The binder, an antibody Fv, covered a patch of Chitinophaga YjbR made of the N-terminal helix, neighbouring strands and loops, and a short helix bearing histidine and tyrosine. Every structure and outcome here was predicted by a model, and none was tested in the lab.

Target: MNLDAYTYLQQVRAIALALPGVTEAPCHGTPGFWVHKKLLGRIKEDGETLAIRTQEREKWMEAAPDIFFITDHYQNYPMMLIHLAKVDQKDLAGLFLAAWKERAPKKLQQAYEEPAKKQKKS

Starting Fv, numbered sequentially along each chain: VH: DVQLVESGGGLVQPGGSRKLSCSASGFSIRSSSLHWVRQAPEKGLEWVAYIFPADLYIYYADTVKGRFTISRDDPKNTLFLQMTSLRSEDTAMYYCVRLHVTLSDEVSIFWGQGTTLTVSS VL: DIVMTQATSSVPVTPGESVSISCRSSKSLLDHEGDNDLYWFLQRPGQSPQLLIYRASNRASGVPDRFSGSGSGTAFTLTISRLEAEDVGVYYCMQDYDAPWTFGAGTKLELK

Here is the predicted structure of the unmutated complex.
């Protein structure tokens, strides 16, 4: 029994759907997370592995190769695989934020940034 | 060993109902992507429905939407296809199909033996 | 729906020869991860379909190396070198790029 697939989906939802303009829709029959029709990531068919768009996979794979990896067919594609059972939630949030910053329209990015700057005056 | 055994077919009148079962062994259906695919006599293969782990994504072919319901019973490791408002064009061999993808992106697609549904007056 | 076309419905064959089977899709099958979402199945007489090739060119576990797949985008080929008698049956291509899965009409290989 794989009780954890439901938990992983809910963990990814909590992080990805908190970003402005992000929606959940299938990507090849699996849970996909999109901004303006651009894929940020999807849960693989096993329900336990996330494929995520990143330009910095070498950094992540060097730091924790037992969590962050690729397979041969991703060698020339800007994606990285993540073992959801092992990933730190802050790292997952950072990865989704970076993917979102790459793919999201600038208008959405400005709305995200401006509220955080105003908090410092209190 | 992976096994999928379909049952519940047979002869049904047009407008009737039938529930197909697929008994699985050698893996847990809870964590699997499972499909129903049908093959009419002397016709090709037609995908019918699938269910993703956690039941979040359930999809139906347009030809069966509103009439068929895919479901599963995780304790019994059994997949179901509830069919209503049956038509003659639903006559086919129905297969239960498992899609499995490893971490190295090796794909396995395993088909059961099938069960025949005949919709005829 | 993506239409999968296998133009040839039947091919008479002799053991030992090489044969190629074509499949075309109405839309490019190159997905968001750089894979061509094209699959080949063999259905032997009286049996369920069996996966031969996944994602255009990858041989499924246990499939002999005389089976190979090639092609990309909208045009794909399955090649069987040194065909054996057990290779007769109906060959189907399929896509899982979009729901629903769609299949070609099949190409039957049968002994002369």
């Amino acid at each position: 029994m794989n009780l954890d697939a439901y938990t992983y989906l809910q963990q990814v939802r909590a992080i990805a759907l908190a970003l402005p303009g992000v929606t959940e829709a299938p990507c090849h029959g699996t849970p996909g997370f999109w901004v303006h029709k651009k894929l940020l990531g999807r849960i693989k068919e096993d329900g336990e592995t996330l494929a995520i768009r990143t330009q910095e996979r070498e950094k992540w794979m060097e730091a924790a190769p037992d969590i962050f990896f690729i397979t041969d067919h991703y060698q020339n594609y800007p994606m990285m695989l993540i073992h959801l059972a092992k990933v730190d939630q802050k790292d997952l949030a950072g990865l989704f934020l970076a993917a979102w910053k790459e793919r999201a329209p600038k208008k959405l990015q400005q709305a995200y940034e401006e509220p955080a700057k105003k908090q410092k005056k209190s | 060993d992976v096994q999928l055994v379909e049952s519940g077919g047979g002869l049904v009148q047009p407008g009737g109902s039938r529930k197909l079962s697929c008994s699985a062994s050698g893996f847990s259906i809870r964590s699997s992507s499972l499909h129903w695919v049908r093959q009419a006599p002397e016709k090709g293969l037609e995908w019918v429905a699938y269910i993703f782990p956690a039941d979040l994504y359930i999809y139906y072919a347009d030809t069966v939407k509103g009439r068929f319901t895919i479901s599963r019973d995780d304790p019994k490791n059994t997949l179901f296809l509830q069919m209503t408002s049956l038509r003659s064009e639903d006559t086919a061999m129905y297969y239960c199909v498992r899609l499995h993808v490893t971490l190295s992106d090796e794909v396995s697609i395993f088909w059961g033996q099938g069960t025949t549904l005949t919709v005829s007056s | 729906d993506i239409v999968m076309t296998q133009a040839t419905s039947s091919v008479p064959v002799t053991p030992g020869e090489s044969v190629s089977i074509s499949c075309r899709s109405s839309k490019s099958l190159l997905d968001h991860e750089g894979d061509n979402d094209l699959y080949w199945f063999l259905q032997r007489p009286g049996q369920s379909p069996q996966l031969l090739i996944y994602r255009a060119s990858n041989r499924a576990s246990g499939v002999p190396d005389r089976f190979s797949g090639s092609g990309s985008g909208t045009a794909f080929t399955l090649t069987i070198s040194r065909l054996e008698a057990e290779d007769v049956g109906v060959y189907y291509c399929m896509q899982d790029y979009d729901a629903p899965w769609t299949f070609g009409a099949g190409t039957k290989l049968e002994l002369k």

## Mutant 1

Heavy-chain Y59R+L103F replaced a tyrosine lying against target Pro26 and a leucine against target Thr49 and His83. Versus the starting design, the first incumbent, this was probably an equally good binder, and was set aside. Arg59 only grazed Pro26, while Phe103 kept His83, so both sites seemed to have some latitude.

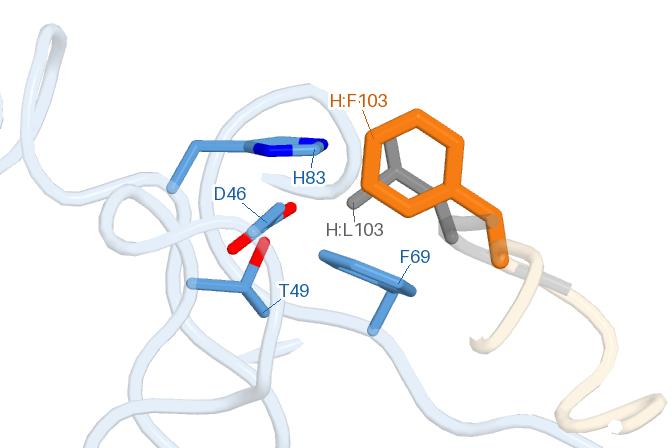
Heavy-chain L103F near target Thr49 and His83, with the old side chain gray, the new one orange and target residues blue. The close-ups each come from a single predicted structure, whose polar contacts are dashed; the text follows the consensus of the predictions, so the two can differ.

## Mutant 2

In heavy-chain S104R + light-chain D31E, the original serine brushed target Thr71 and the aspartate rested on target His28. Predicted binding paralleled the incumbent's, so neither was kept. Arg104 stayed peripheral, and Glu31 added a hydrogen bond to His28 without evident benefit.

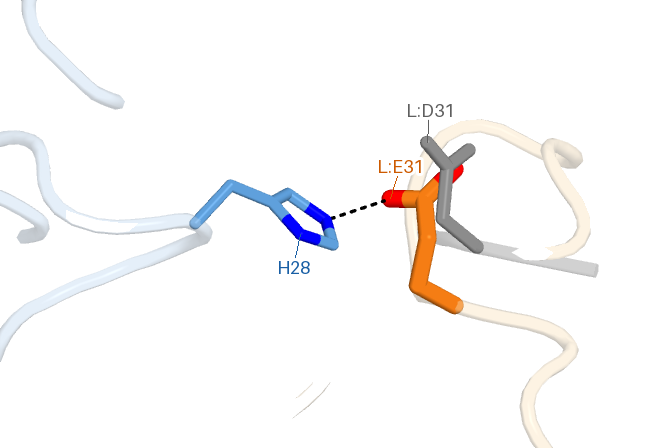
Light-chain D31E beside target His28.

## Mutant 3

Heavy-chain Y50S + light-chain D31N altered that aspartate again and removed a tyrosine hydrogen-bonded to the backbone of target Gly29. The pair was expected to leave the complex about as stable, and the incumbent stayed. Ser50 made no lasting contact, but Asn31 hydrogen-bonded to His28, perhaps compensating.

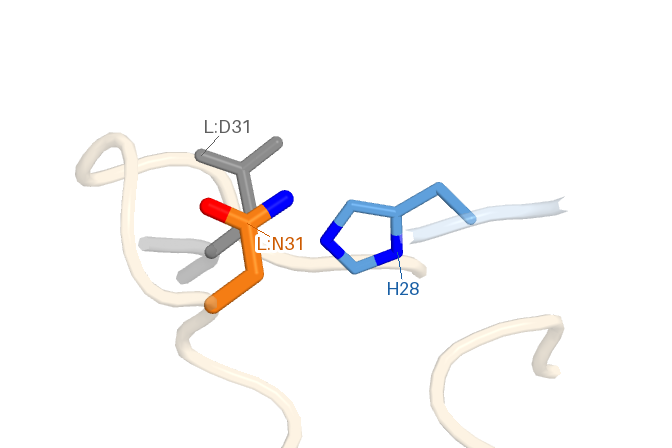
Light-chain D31N beside target His28.

## Mutant 4

Heavy-chain S104N + light-chain H32F changed the serine near target Thr71 and a histidine that touched target Trp34 and Leu39 and bonded through its backbone to target Tyr77. Modelled recognition was better, making this the incumbent. Asn104 merely skimmed Thr71, and Phe32 retained only Trp34. A nonpolar ring may suit that hydrophobic patch, but the contacts did not explain the gain.

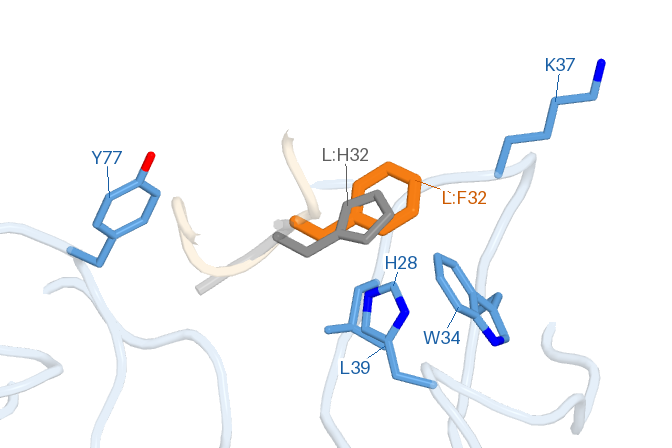
Light-chain H32F among target Trp34, Leu39 and Tyr77.

## Mutant 5

Heavy-chain V101H + light-chain Y97A replaced a valine against target Glu45 and a tyrosine whose backbone bonded to target His28. The Fv ended up binding far worse in the prediction, and both were dropped. No reliable binding arrangement emerged. Crowding by histidine or a gap left by tyrosine could have been responsible.

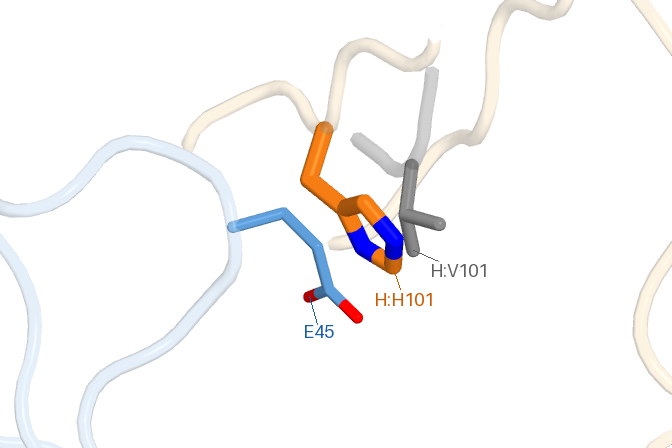
Heavy-chain V101H with target Glu45.

## Mutant 6

Heavy-chain L56V + light-chain R55G shortened a leucine on target Tyr6 and Leu9 and removed an arginine close to the like-charged target Arg42. Versus the incumbent, this was probably the weaker binder. Val56 reached only Leu9, and Gly55 made no stable contact. Lost helix packing may have outweighed any relief of repulsion.

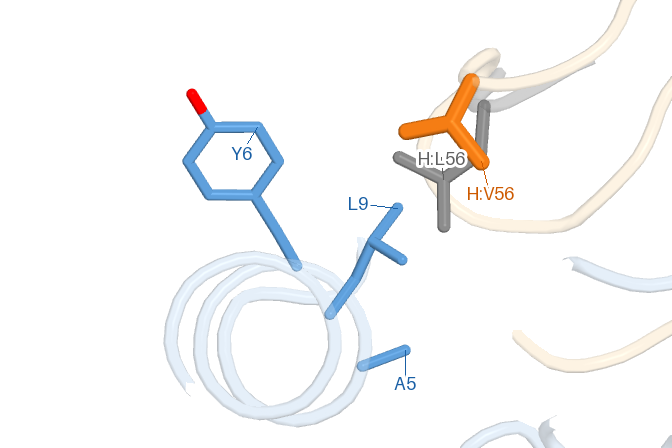
Heavy-chain L56V against target Ala5, Tyr6 and Leu9.

## Mutant 7

Heavy-chain L103S + light-chain D35N changed the leucine on target Thr49 and an aspartate hydrogen-bonded to target His73. Predicted binding underperformed the incumbent's. Asn35 kept the bond, while Ser103 hardly reached target Phe69 and Thr71. Since phenylalanine had been tolerated, position 103 may need hydrophobic bulk, though the lost charge could also have mattered.

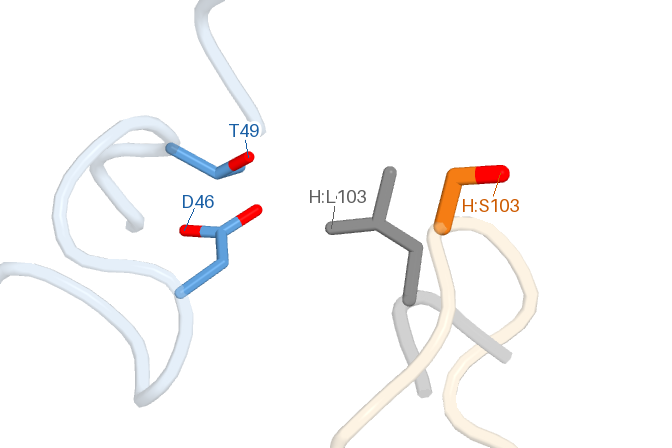
Heavy-chain L103S near target Asp46 and Thr49.

## Mutant 8

Heavy-chain R30S+S33L + light-chain D37Y replaced two residues lacking consistent target contact and an aspartate that grazed target His28. The trio was expected to strengthen the complex, and became the incumbent. Ser30 met target Met1, Leu33 brushed target Gly29, Thr30 and Glu45, and Tyr37 packed against His28. Added surface coverage plausibly outweighed light-chain Glu33 losing its bonds to target Arg42 and Tyr74.

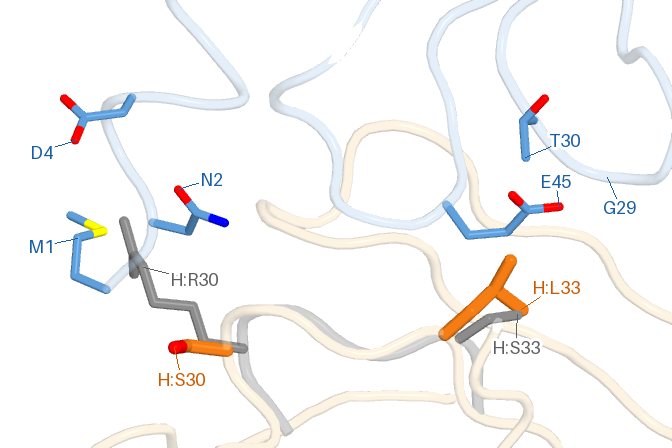
Heavy-chain R30S+S33L near target Met1, Gly29, Thr30 and Glu45.

## Mutant 9

Heavy-chain S30I+Y50I + light-chain E33Y changed the residues on target Met1, Gly29 and Tyr77, respectively. Modelled recognition was poorer. Ile30 touched target Asn2, and Tyr33 spread across target Tyr74, Tyr77 and Met79, but Ile50 could not hydrogen-bond to Gly29. That loss may have contributed, although mutant 3 had tolerated it.

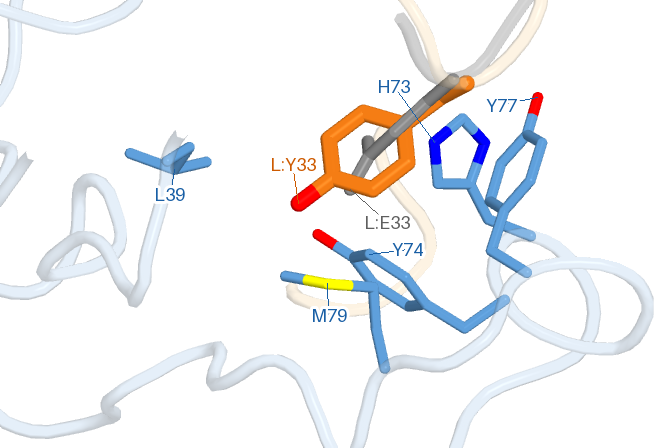
Light-chain E33Y among target Tyr74, Tyr77 and Met79.

## Mutant 10

Heavy-chain Y50E + light-chain D35S replaced hydrogen-bond partners of target Gly29 and His73. The Fv ended up binding worse in the model. Glu50 still touched Gly29 and Ser35 just reached His73, but both bonds were gone, a likely cost.

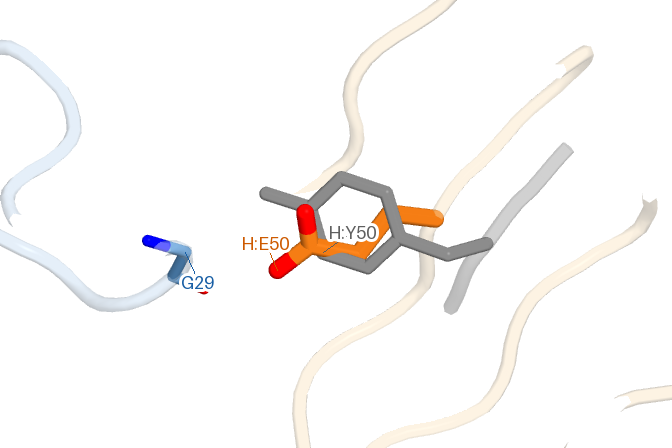
Heavy-chain Y50E beside target Gly29.

## Mutant 11

Heavy-chain L56A + light-chain Y37D trimmed the leucine on target Ala5, Tyr6 and Leu9 and reverted the tyrosine on target His28. Versus the incumbent, this was probably the weaker binder. Ala56 only skimmed target Leu9 and Arg13. Asp37 still touched His28, but light-chain Tyr97 let go of it, so two anchors apparently loosened together.

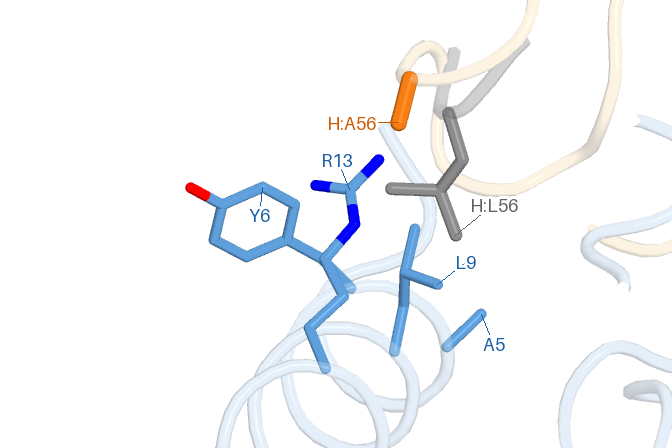
Heavy-chain L56A facing target Ala5, Tyr6, Leu9 and Arg13.

## Mutant 12

Heavy-chain S30R + light-chain D35N changed the serine on target Met1 and the aspartate on target His73. Computed binding fell short of the incumbent's. Arg30 barely reached target Asp4, and Asn35 kept its hydrogen bond but lost packing. D35N had now appeared in two setbacks, hinting that the charge mattered, though it never came alone.

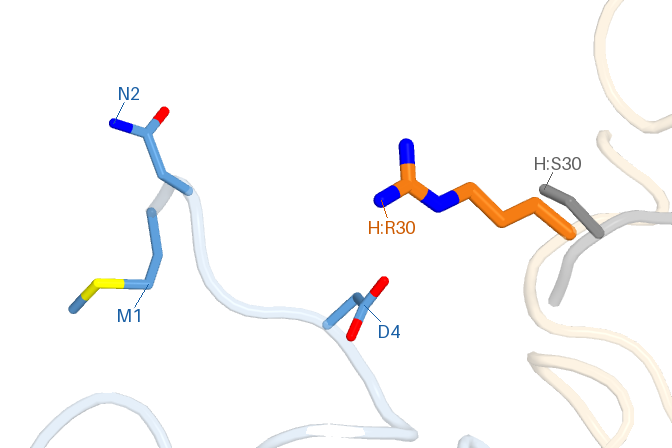
Heavy-chain S30R near target Met1, Asn2 and Asp4.

## Mutant 13

Heavy-chain L56F+Y57R replaced the leucine on the target's first helix and a tyrosine that bonded to target Glu24 and covered Pro26, Thr30 and Pro31. The pair was expected to weaken the complex. Phe56 held no contact, and Arg57 sat near target Arg13. Lost packing and charge repulsion were both plausible causes.

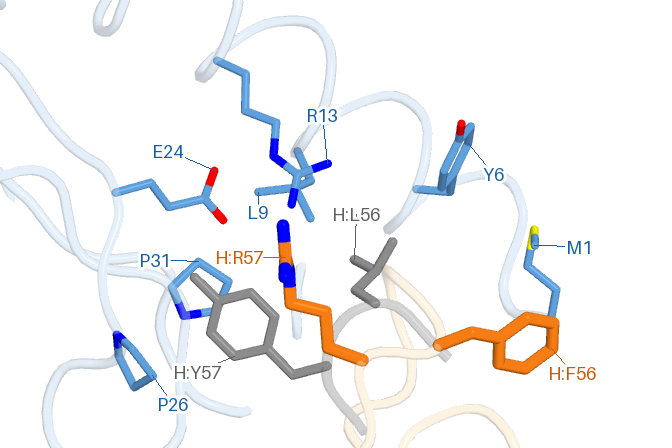
Heavy-chain L56F+Y57R near target Leu9, Arg13, Glu24, Pro26 and Pro31.

## Mutant 14

Heavy-chain Y59P + light-chain E33M changed the tyrosine on target Pro26 and the glutamate on target Tyr77. Predicted recognition was better, and both were kept. Pro59 had no regular target contact, while Met33 preserved the backbone bond to Tyr77 and packed against it, His73 and Tyr74. Flexible, nonpolar methionine probably suited these rings, though proline may have contributed.

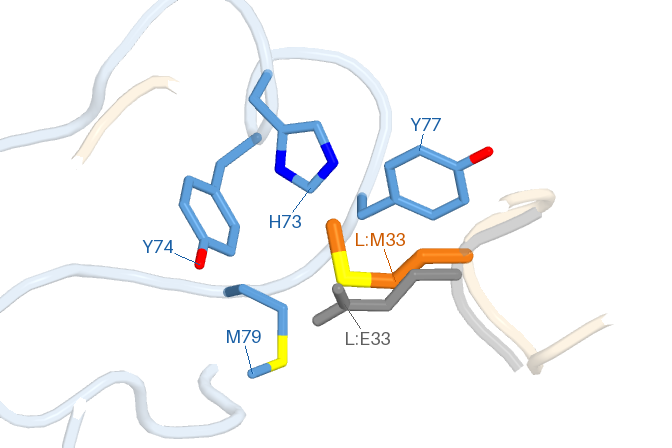
Light-chain E33M among target His73, Tyr74, Tyr77 and Met79.

## What the predictions favored

Mutant 14 was the overall best, with a confidently modelled interface and far better predicted binding than the start. It carried heavy-chain R30S+S33L+Y59P+S104N and light-chain H32F+E33M+D37Y.

Final Fv: VH: DVQLVESGGGLVQPGGSRKLSCSASGFSISSSLLHWVRQAPEKGLEWVAYIFPADLYIPYADTVKGRFTISRDDPKNTLFLQMTSLRSEDTAMYYCVRLHVTLNDEVSIFWGQGTTLTVSS VL: DIVMTQATSSVPVTPGESVSISCRSSKSLLDFMGDNYLYWFLQRPGQSPQLLIYRASNRASGVPDRFSGSGSGTAFTLTISRLEAEDVGVYYCMQDYDAPWTFGAGTKLELK

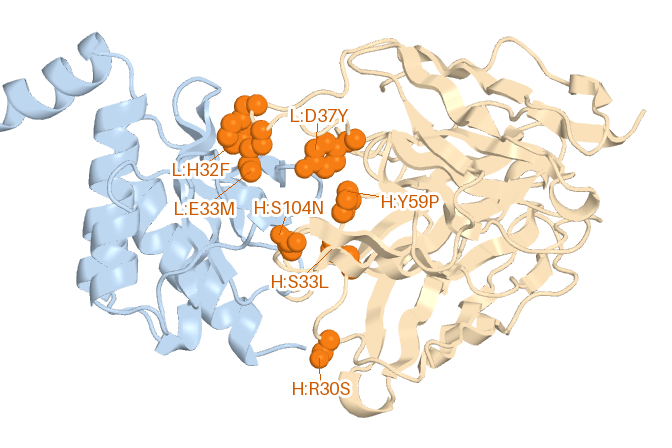
The final complex, with the target pale blue, the binder pale orange and side chains differing from the start as orange spheres.

Because mutations always came in groups, individual preferences remained inferences. On the heavy chain, the predictions favored Leu56 on target Tyr6 and Leu9, Tyr57 over target Pro26 and Pro31, and a large hydrophobe at 103 near target Thr49. Polar partners completed that side: Ser30 at the target's N-terminus, Tyr50 at target Gly29, Asn104 at target Thr71 and Asp105 salt-bridged to target Lys44.

On the light chain, they favored nonpolar Phe32 and Met33 against the target patch of Leu39, Tyr74, Tyr77 and Met79, Asp35 at target His73, and Tyr37 and Tyr97 around target His28. Position 31 accepted aspartate, glutamate or asparagine.

The changes to avoid were shrinking or enlarging heavy-chain Leu56, neutralizing light-chain Asp35, placing arginine near target Arg13 and, above all, combining heavy-chain V101H with light-chain Y97A.